The target was an HPt domain-containing protein from Rhodobacterales, or possibly one domain of it: MNWARVQDLRREVGEDAFSEVVALFLEETESVAQTLRAPSPATPLTPGDLEDLMHFLKGAALNLGFDELARLCQTAEVDARTGTSAEIDITPILNAYDQSKSDLLAGLPRLGAVA

The starting design was a 77-residue minibinder: SRQRRAANLIVTLAKRAPKHFLRWAVSLSPSGFAEAVDEMMRTEPDGREILERIKSLLRANNPEYYREFMIAYRRRK

Here is the predicted structure of the unmutated complex.
Amino acid sequence: MNWARVQDLRREVGEDAFSEVVALFLEETESVAQTLRAPSPATPLTPGDLEDLMHFLKGAALNLGFDELARLCQTAEVDARTGTSAEIDITPILNAYDQSKSDLLAGLPRLGAVA
Amino acid sequence: SRQRRAANLIVTLAKRAPKHFLRWAVSLSPSGFAEAVDEMMRTEPDGREILERIKSLLRANNPEYYREFMIAYRRRK
């Protein structure tokens, strides 16, 4: 976790908006995680779909301080773009997301007490 | 909804955290961002002011994305 980035977000948006902004970013990342967990069997994710999802998840992850997740998304985005999609393992990405979300939620009470 | 969440992020980030806004906005496709801007414009009384702020931020910091966003946004009108 990049807690300095979380603190920067808190300082920039203010105490009154911080919890809502974090919740919005978490909803964005959860939406991608659900798509990755349950792709349609009739319309599997194409390499272009994976590239777009990884690019989107990376952007949200960076704002939440999920630097490890962001690195994994960057690698997966490049792999999808260059046609190596058969080698893209989604499991480490989902594991990093789950761990990062757990770490964030456990740490937020210690940050949100006072500005 | 996805559009509503993005619209809410636009309102807060463009006003309060332009660096976070710029980092986040490019994670959306230009057409997806245009949809979120339309939703923001539909619900926010100061939507036009926010739109001009968005255009200024994007034009100065990512002119290629700005051009693609403007194409997508104008096609929705």

The site was mostly helical. It combined nonpolar target residues, including Val13, Val21, Leu24, Phe25 and Phe56, with the acidic Glu12, Asp16, Glu20, Glu27 and Glu28. The binder met it with its first two helices and the adjoining loops. All structures and binding changes described here were computed, not measured. Each candidate was built on the best design so far, called the reference, and compared with it.

R23V left the binder's predicted hold on the target tighter than that of the starting design. In the binder's second helix, Arg23 had sat near the target's Arg5, a pairing of like charges. Valine removed that repulsion and rested against target Leu62, which probably explained the gain. Binder His20 also picked up a backbone hydrogen bond to target Asn63. This candidate became the reference.

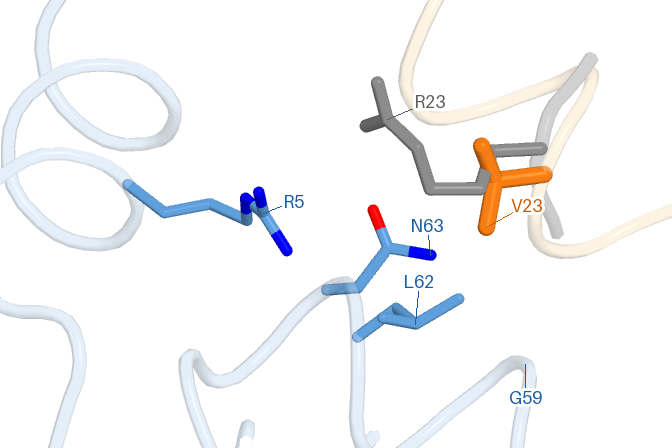
R23V is shown with the old side chain in gray, the new one in orange, and target Arg5, Gly59, Leu62 and Asn63 in blue. Dashes in these pictures mark polar contacts in a single prediction; the text counts only contacts that most of the models share.

L9F was predicted to make the design a much looser binder than the reference. Leu9, in the binder's first helix, had nestled against target Leu24, Phe25 and Glu28. With phenylalanine there, no reliable complex emerged, perhaps because the rigid ring needed more room. Leucine stayed.

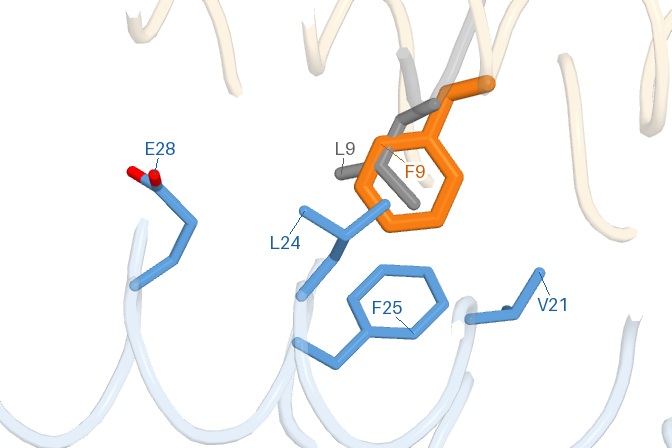
L9F is shown with target Val21, Leu24, Phe25 and Glu28.

The R5E/V23R candidate's modelled grip was far looser than before. Binder Arg5, in the first helix, had formed salt bridges with target Glu27 and Glu28, which glutamate would be expected to repel. The second swap restored the arginine that had faced a like charge. The binder could not be placed with confidence, and neither swap was kept.

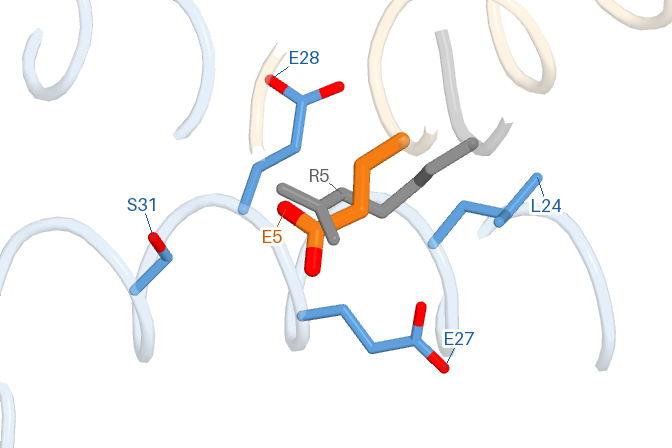
R5E is shown with target Leu24, Glu27, Glu28 and Ser31.

The computed outcome of R2Y was a loss of binding. Arg2, early in the binder's first helix, had made no consistent contact, and tyrosine only grazed target Glu28 and Phe56. Binder Ala17 gained contact with target Glu12, but binder Arg5 lost its packing against target Glu28. Giving up a positive charge near an acidic patch may also have hurt, and the swap was dropped.

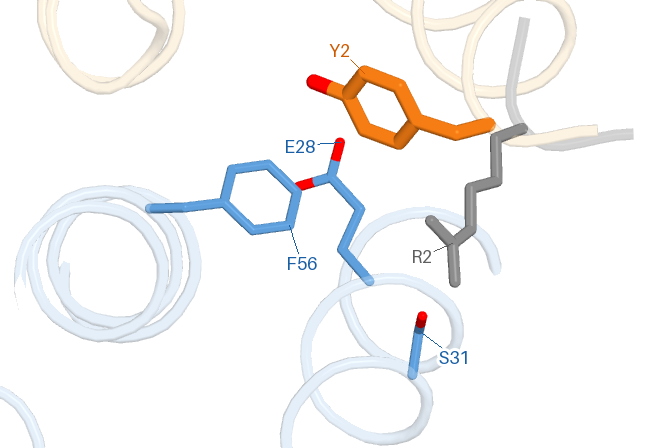
R2Y is shown with target Glu28, Ser31 and Phe56.

The predicted grip of the R5E/L13M candidate loosened sharply. The charge at binder position 5 was again reversed, while Leu13, which had lain against target Phe25 from the same helix, became a more flexible methionine. No dependable arrangement was found, and both swaps were discarded. Suspicion fell on R5E, common to two large losses, although the effect of L13M alone remained unknown.

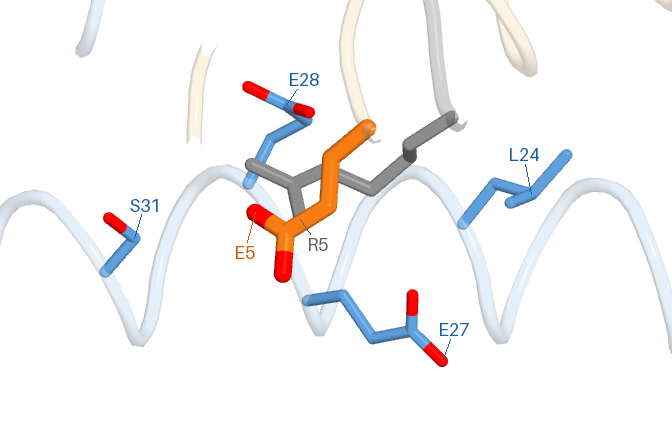
R5E is shown beside target Leu24, Glu27, Glu28 and Ser31.

When H20N was introduced, the modelled complex was much weaker. His20, in the binder's second helix, had touched target Asp8, Leu9, Glu12 and Asn63. Asparagine kept the backbone hydrogen bond and packing with Asn63 and added hydrogen bonds to target Arg5 and Asn63, but lost the remaining packing. New hydrogen bonds need not pay, since polar groups give up water to form them. The reference stood.

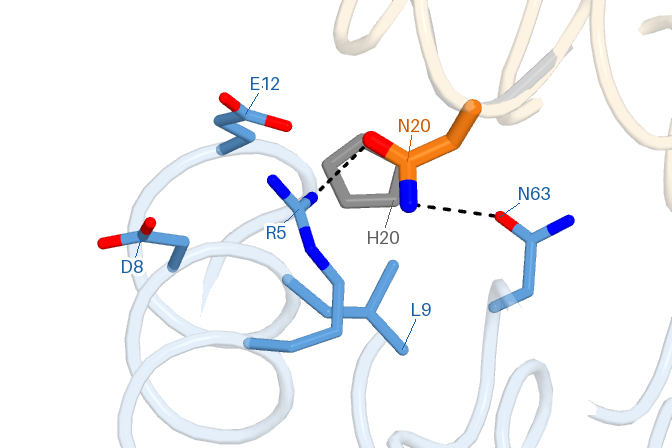
H20N is shown with target Arg5, Asp8, Leu9, Glu12 and Asn63.

S27A left the binder's computed hold far looser than the reference's. Ser27, at the end of the binder's second helix, had leaned on target Phe56. Alanine instead lay against target His55 and made a backbone hydrogen bond to it. Losing the hydroxyl or the Phe56 contact may have mattered, but the contacts did not readily explain so large an effect. Serine was retained.

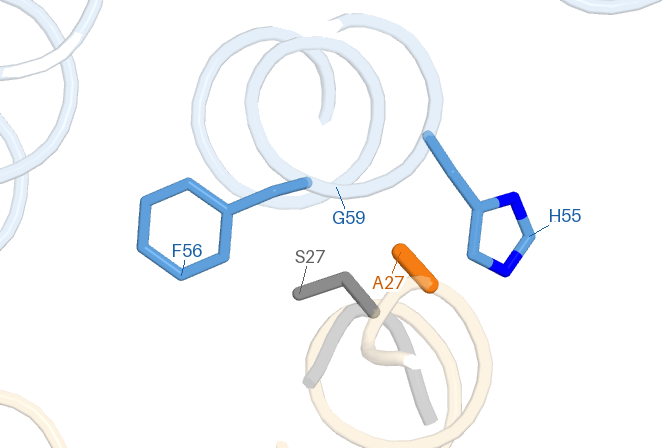
S27A is shown with target His55, Phe56 and Gly59.

S27N likely made the design a looser binder, according to the prediction. Asparagine formed hydrogen bonds with target His55 and Lys58 and touched His55 and Gly59, but like alanine it gave up Phe56. Farther away, binder Arg5 lost its salt bridge to target Glu27 and its packing against Glu28. The new bonds apparently did not cover these costs, and the swap was set aside.

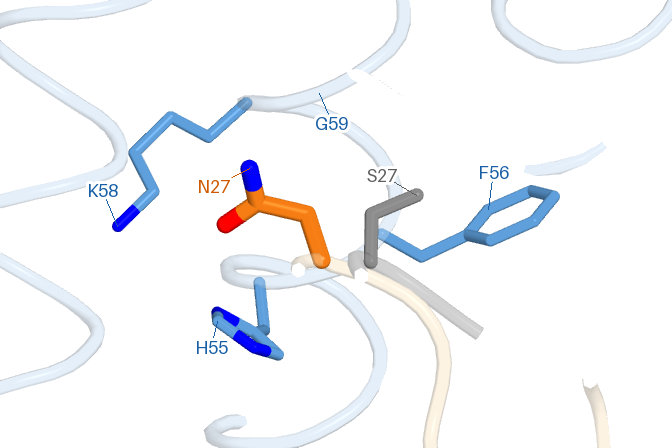
S27N is shown with target His55, Phe56, Lys58 and Gly59.

The H20L candidate's predicted grip was much looser than before. No trustworthy complex was obtained, so there were no new contacts to inspect. Branched, nonpolar leucine may have fitted poorly where the binder's flat histidine ring had lain among target Asp8, Glu12 and Asn63. The reference was unchanged.

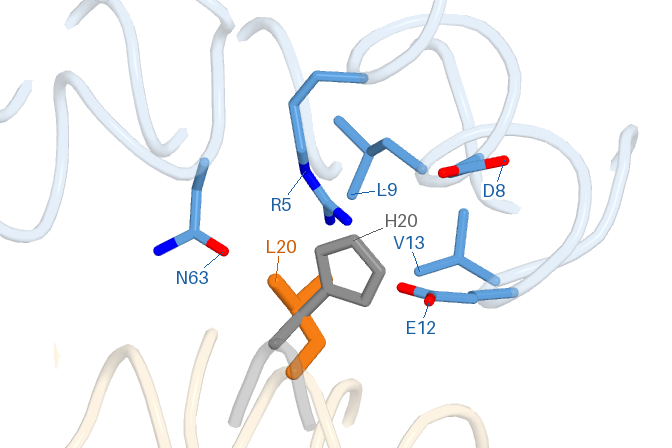
H20L is shown with target Arg5, Asp8, Leu9, Glu12, Val13 and Asn63.

The modelled outcome of L13F was a large loss of binding. Binder Leu13 had packed against target Phe25, but an aromatic replacement left the binder without a convincing placement. Aromatic rings can pair well when space allows, and here, as at position 9, it probably did not. Leucine was kept.

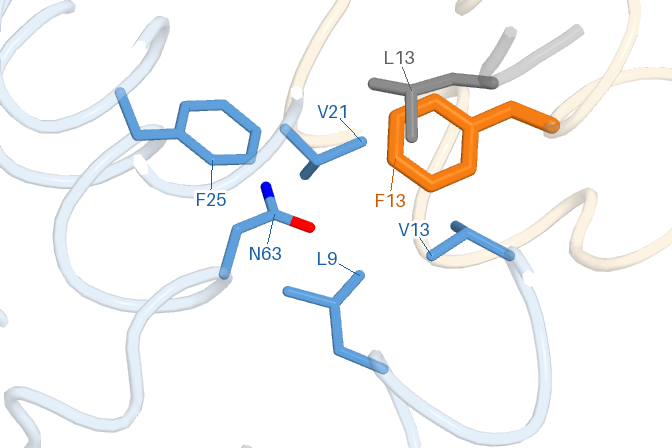
L13F is shown with target Leu9, Val13, Val21, Phe25 and Asn63.

The computed grip of the H20I candidate loosened greatly. Like leucine, isoleucine brought nonpolar bulk toward the largely polar surroundings of binder His20, and the complex could not be modelled reliably. Its branching close to the backbone may also have suited the helix poorly. It was not carried forward.

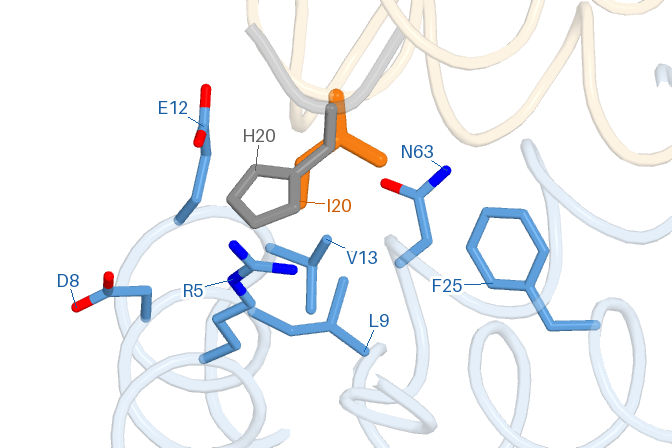
H20I is shown with target Arg5, Asp8, Leu9, Glu12, Val13, Phe25 and Asn63.

When N8R/H20A was introduced, the predicted complex was tighter. In the binder's first helix, Asn8 had only brushed target Leu24, whereas arginine reached target Glu20 and formed a salt bridge. Binder Ala20 shed the histidine's packing but preserved the backbone hydrogen bond to target Asn63, and binder Ala17 settled against target Glu12. The added charge pair plausibly helped, and alanine may have fitted where larger replacements had not, but neither swap was tested alone. Both entered the reference.

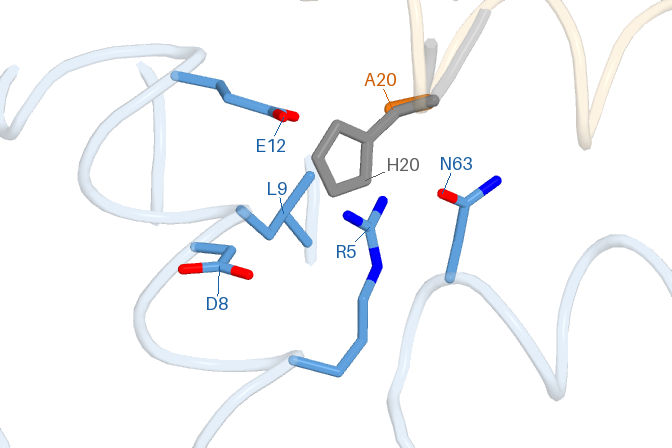
H20A is shown with target Arg5, Asp8, Leu9, Glu12 and Asn63.

A17K left the modelled hold far looser than that of the new reference. Ala17, in the loop between the binder's first two helices, had sat against target Glu12. Although lysine offered the opposite charge, no credible bound structure resulted, which suggested that the loop lay too close to the target for a long side chain. Alanine stayed.

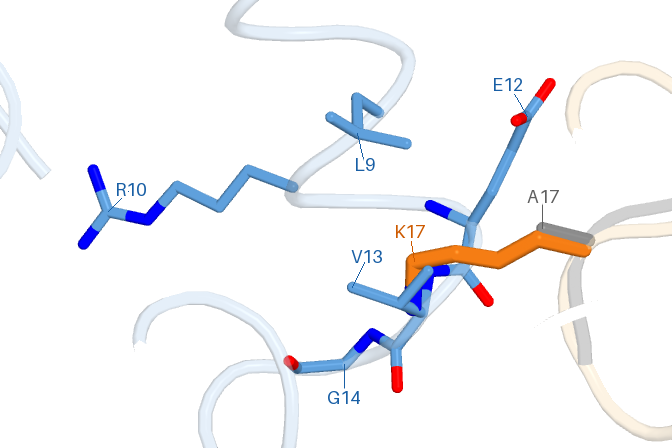
A17K is shown laid onto the earlier design's pose, with target Leu9, Arg10, Glu12, Val13 and Gly14.

S27L was predicted to make the design a much looser binder. Leucine might have seemed a natural partner for target Phe56, which binder Ser27 had touched, yet the binder's position became uncertain. Smaller, larger polar and larger nonpolar replacements had all fared worse, so serine's combination of small size and a hydroxyl probably mattered. It was retained.

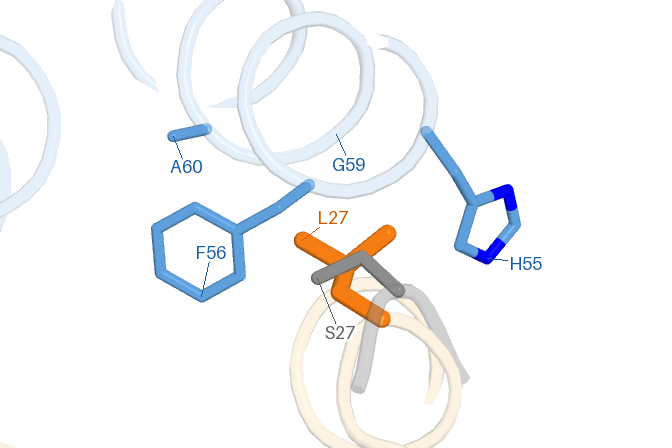
S27L is shown with target His55, Phe56, Gly59 and Ala60.

The W24F candidate's computed grip was tighter than before. From the binder's second helix, both tryptophan and phenylalanine rested against target Phe25, while binder Leu9 exchanged its contact with target Glu28 for one with Val21. The smaller ring may have let the nonpolar surfaces settle together more closely. This candidate became the reference.

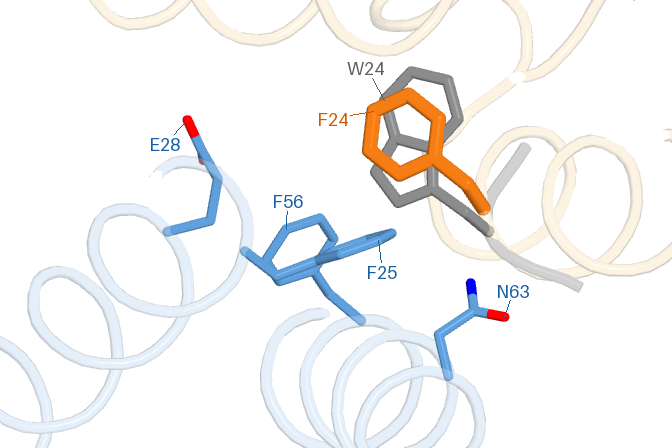
W24F is shown with target Phe25, Glu28, Phe56 and Asn63.

The predicted outcome of T12I was a gain in binding. In the reference, Thr12 of the binder's first helix had touched target Val21, and isoleucine reached Val13 as well. It kept threonine's branched shape while replacing the hydroxyl with a larger nonpolar group, presumably a better match for the valines. The swap was kept.

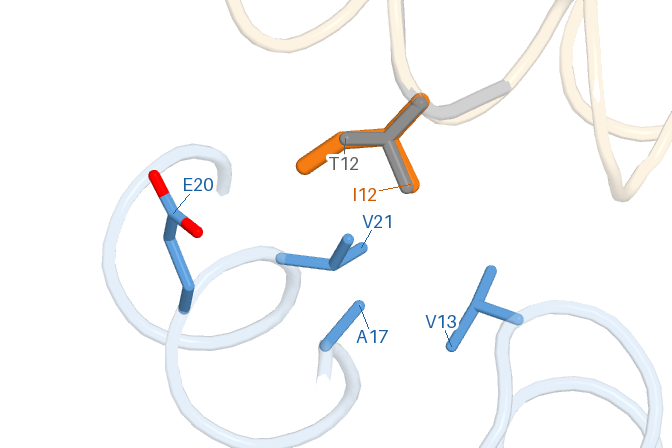
T12I is shown with target Val13, Ala17, Glu20 and Val21.

The best design of the series carried N8R/T12I/H20A/R23V/W24F and was predicted to bind far more tightly than the start: SRQRRAARLIVILAKRAPKAFLVFAVSLSPSGFAEAVDEMMRTEPDGREILERIKSLLRANNPEYYREFMIAYRRRK

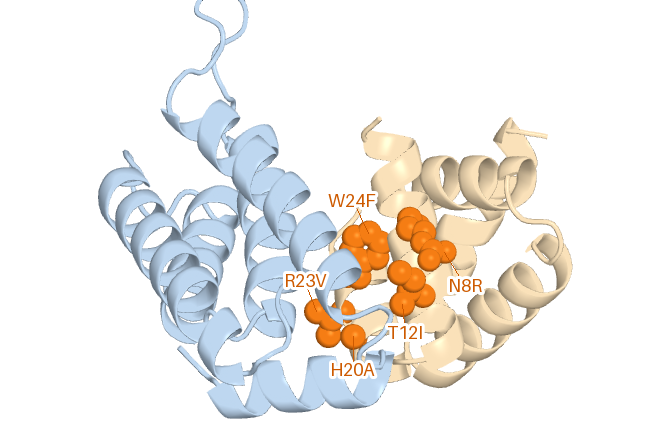
The whole final complex is shown with the target in pale blue, the binder in pale orange, and the side chains that differ from the start as orange spheres.

Overall, the predictions favored a closely fitted nonpolar center bordered by positive charge. Binder Leu9, Ile12, Leu13 and Phe24 covered the patch formed by target Val13, Val21, Leu24 and Phe25. Around it, binder Arg2 paired with target Glu28, Arg5 with Glu27 and Glu28, Arg8 with Glu20, and Arg16 with Asp16. Compact side chains suited the other close approaches: binder Ala17 by target Glu12, Ala20 (tested only with Arg8 present) by Asn63, and Val23, in the final model, by Gly59 and Asn63. Binder Ser27 and Leu28 met target Phe56, beside a backbone hydrogen bond from binder Val26 to target His55.

On the binder, the predictions disfavored aromatic rings at positions 2, 9 and 13, lysine at 17, arginine at 23, and probably negative charge at 5. They also argued against asparagine, leucine or isoleucine at 20 and against every replacement tried for Ser27, even those that added hydrogen bonds.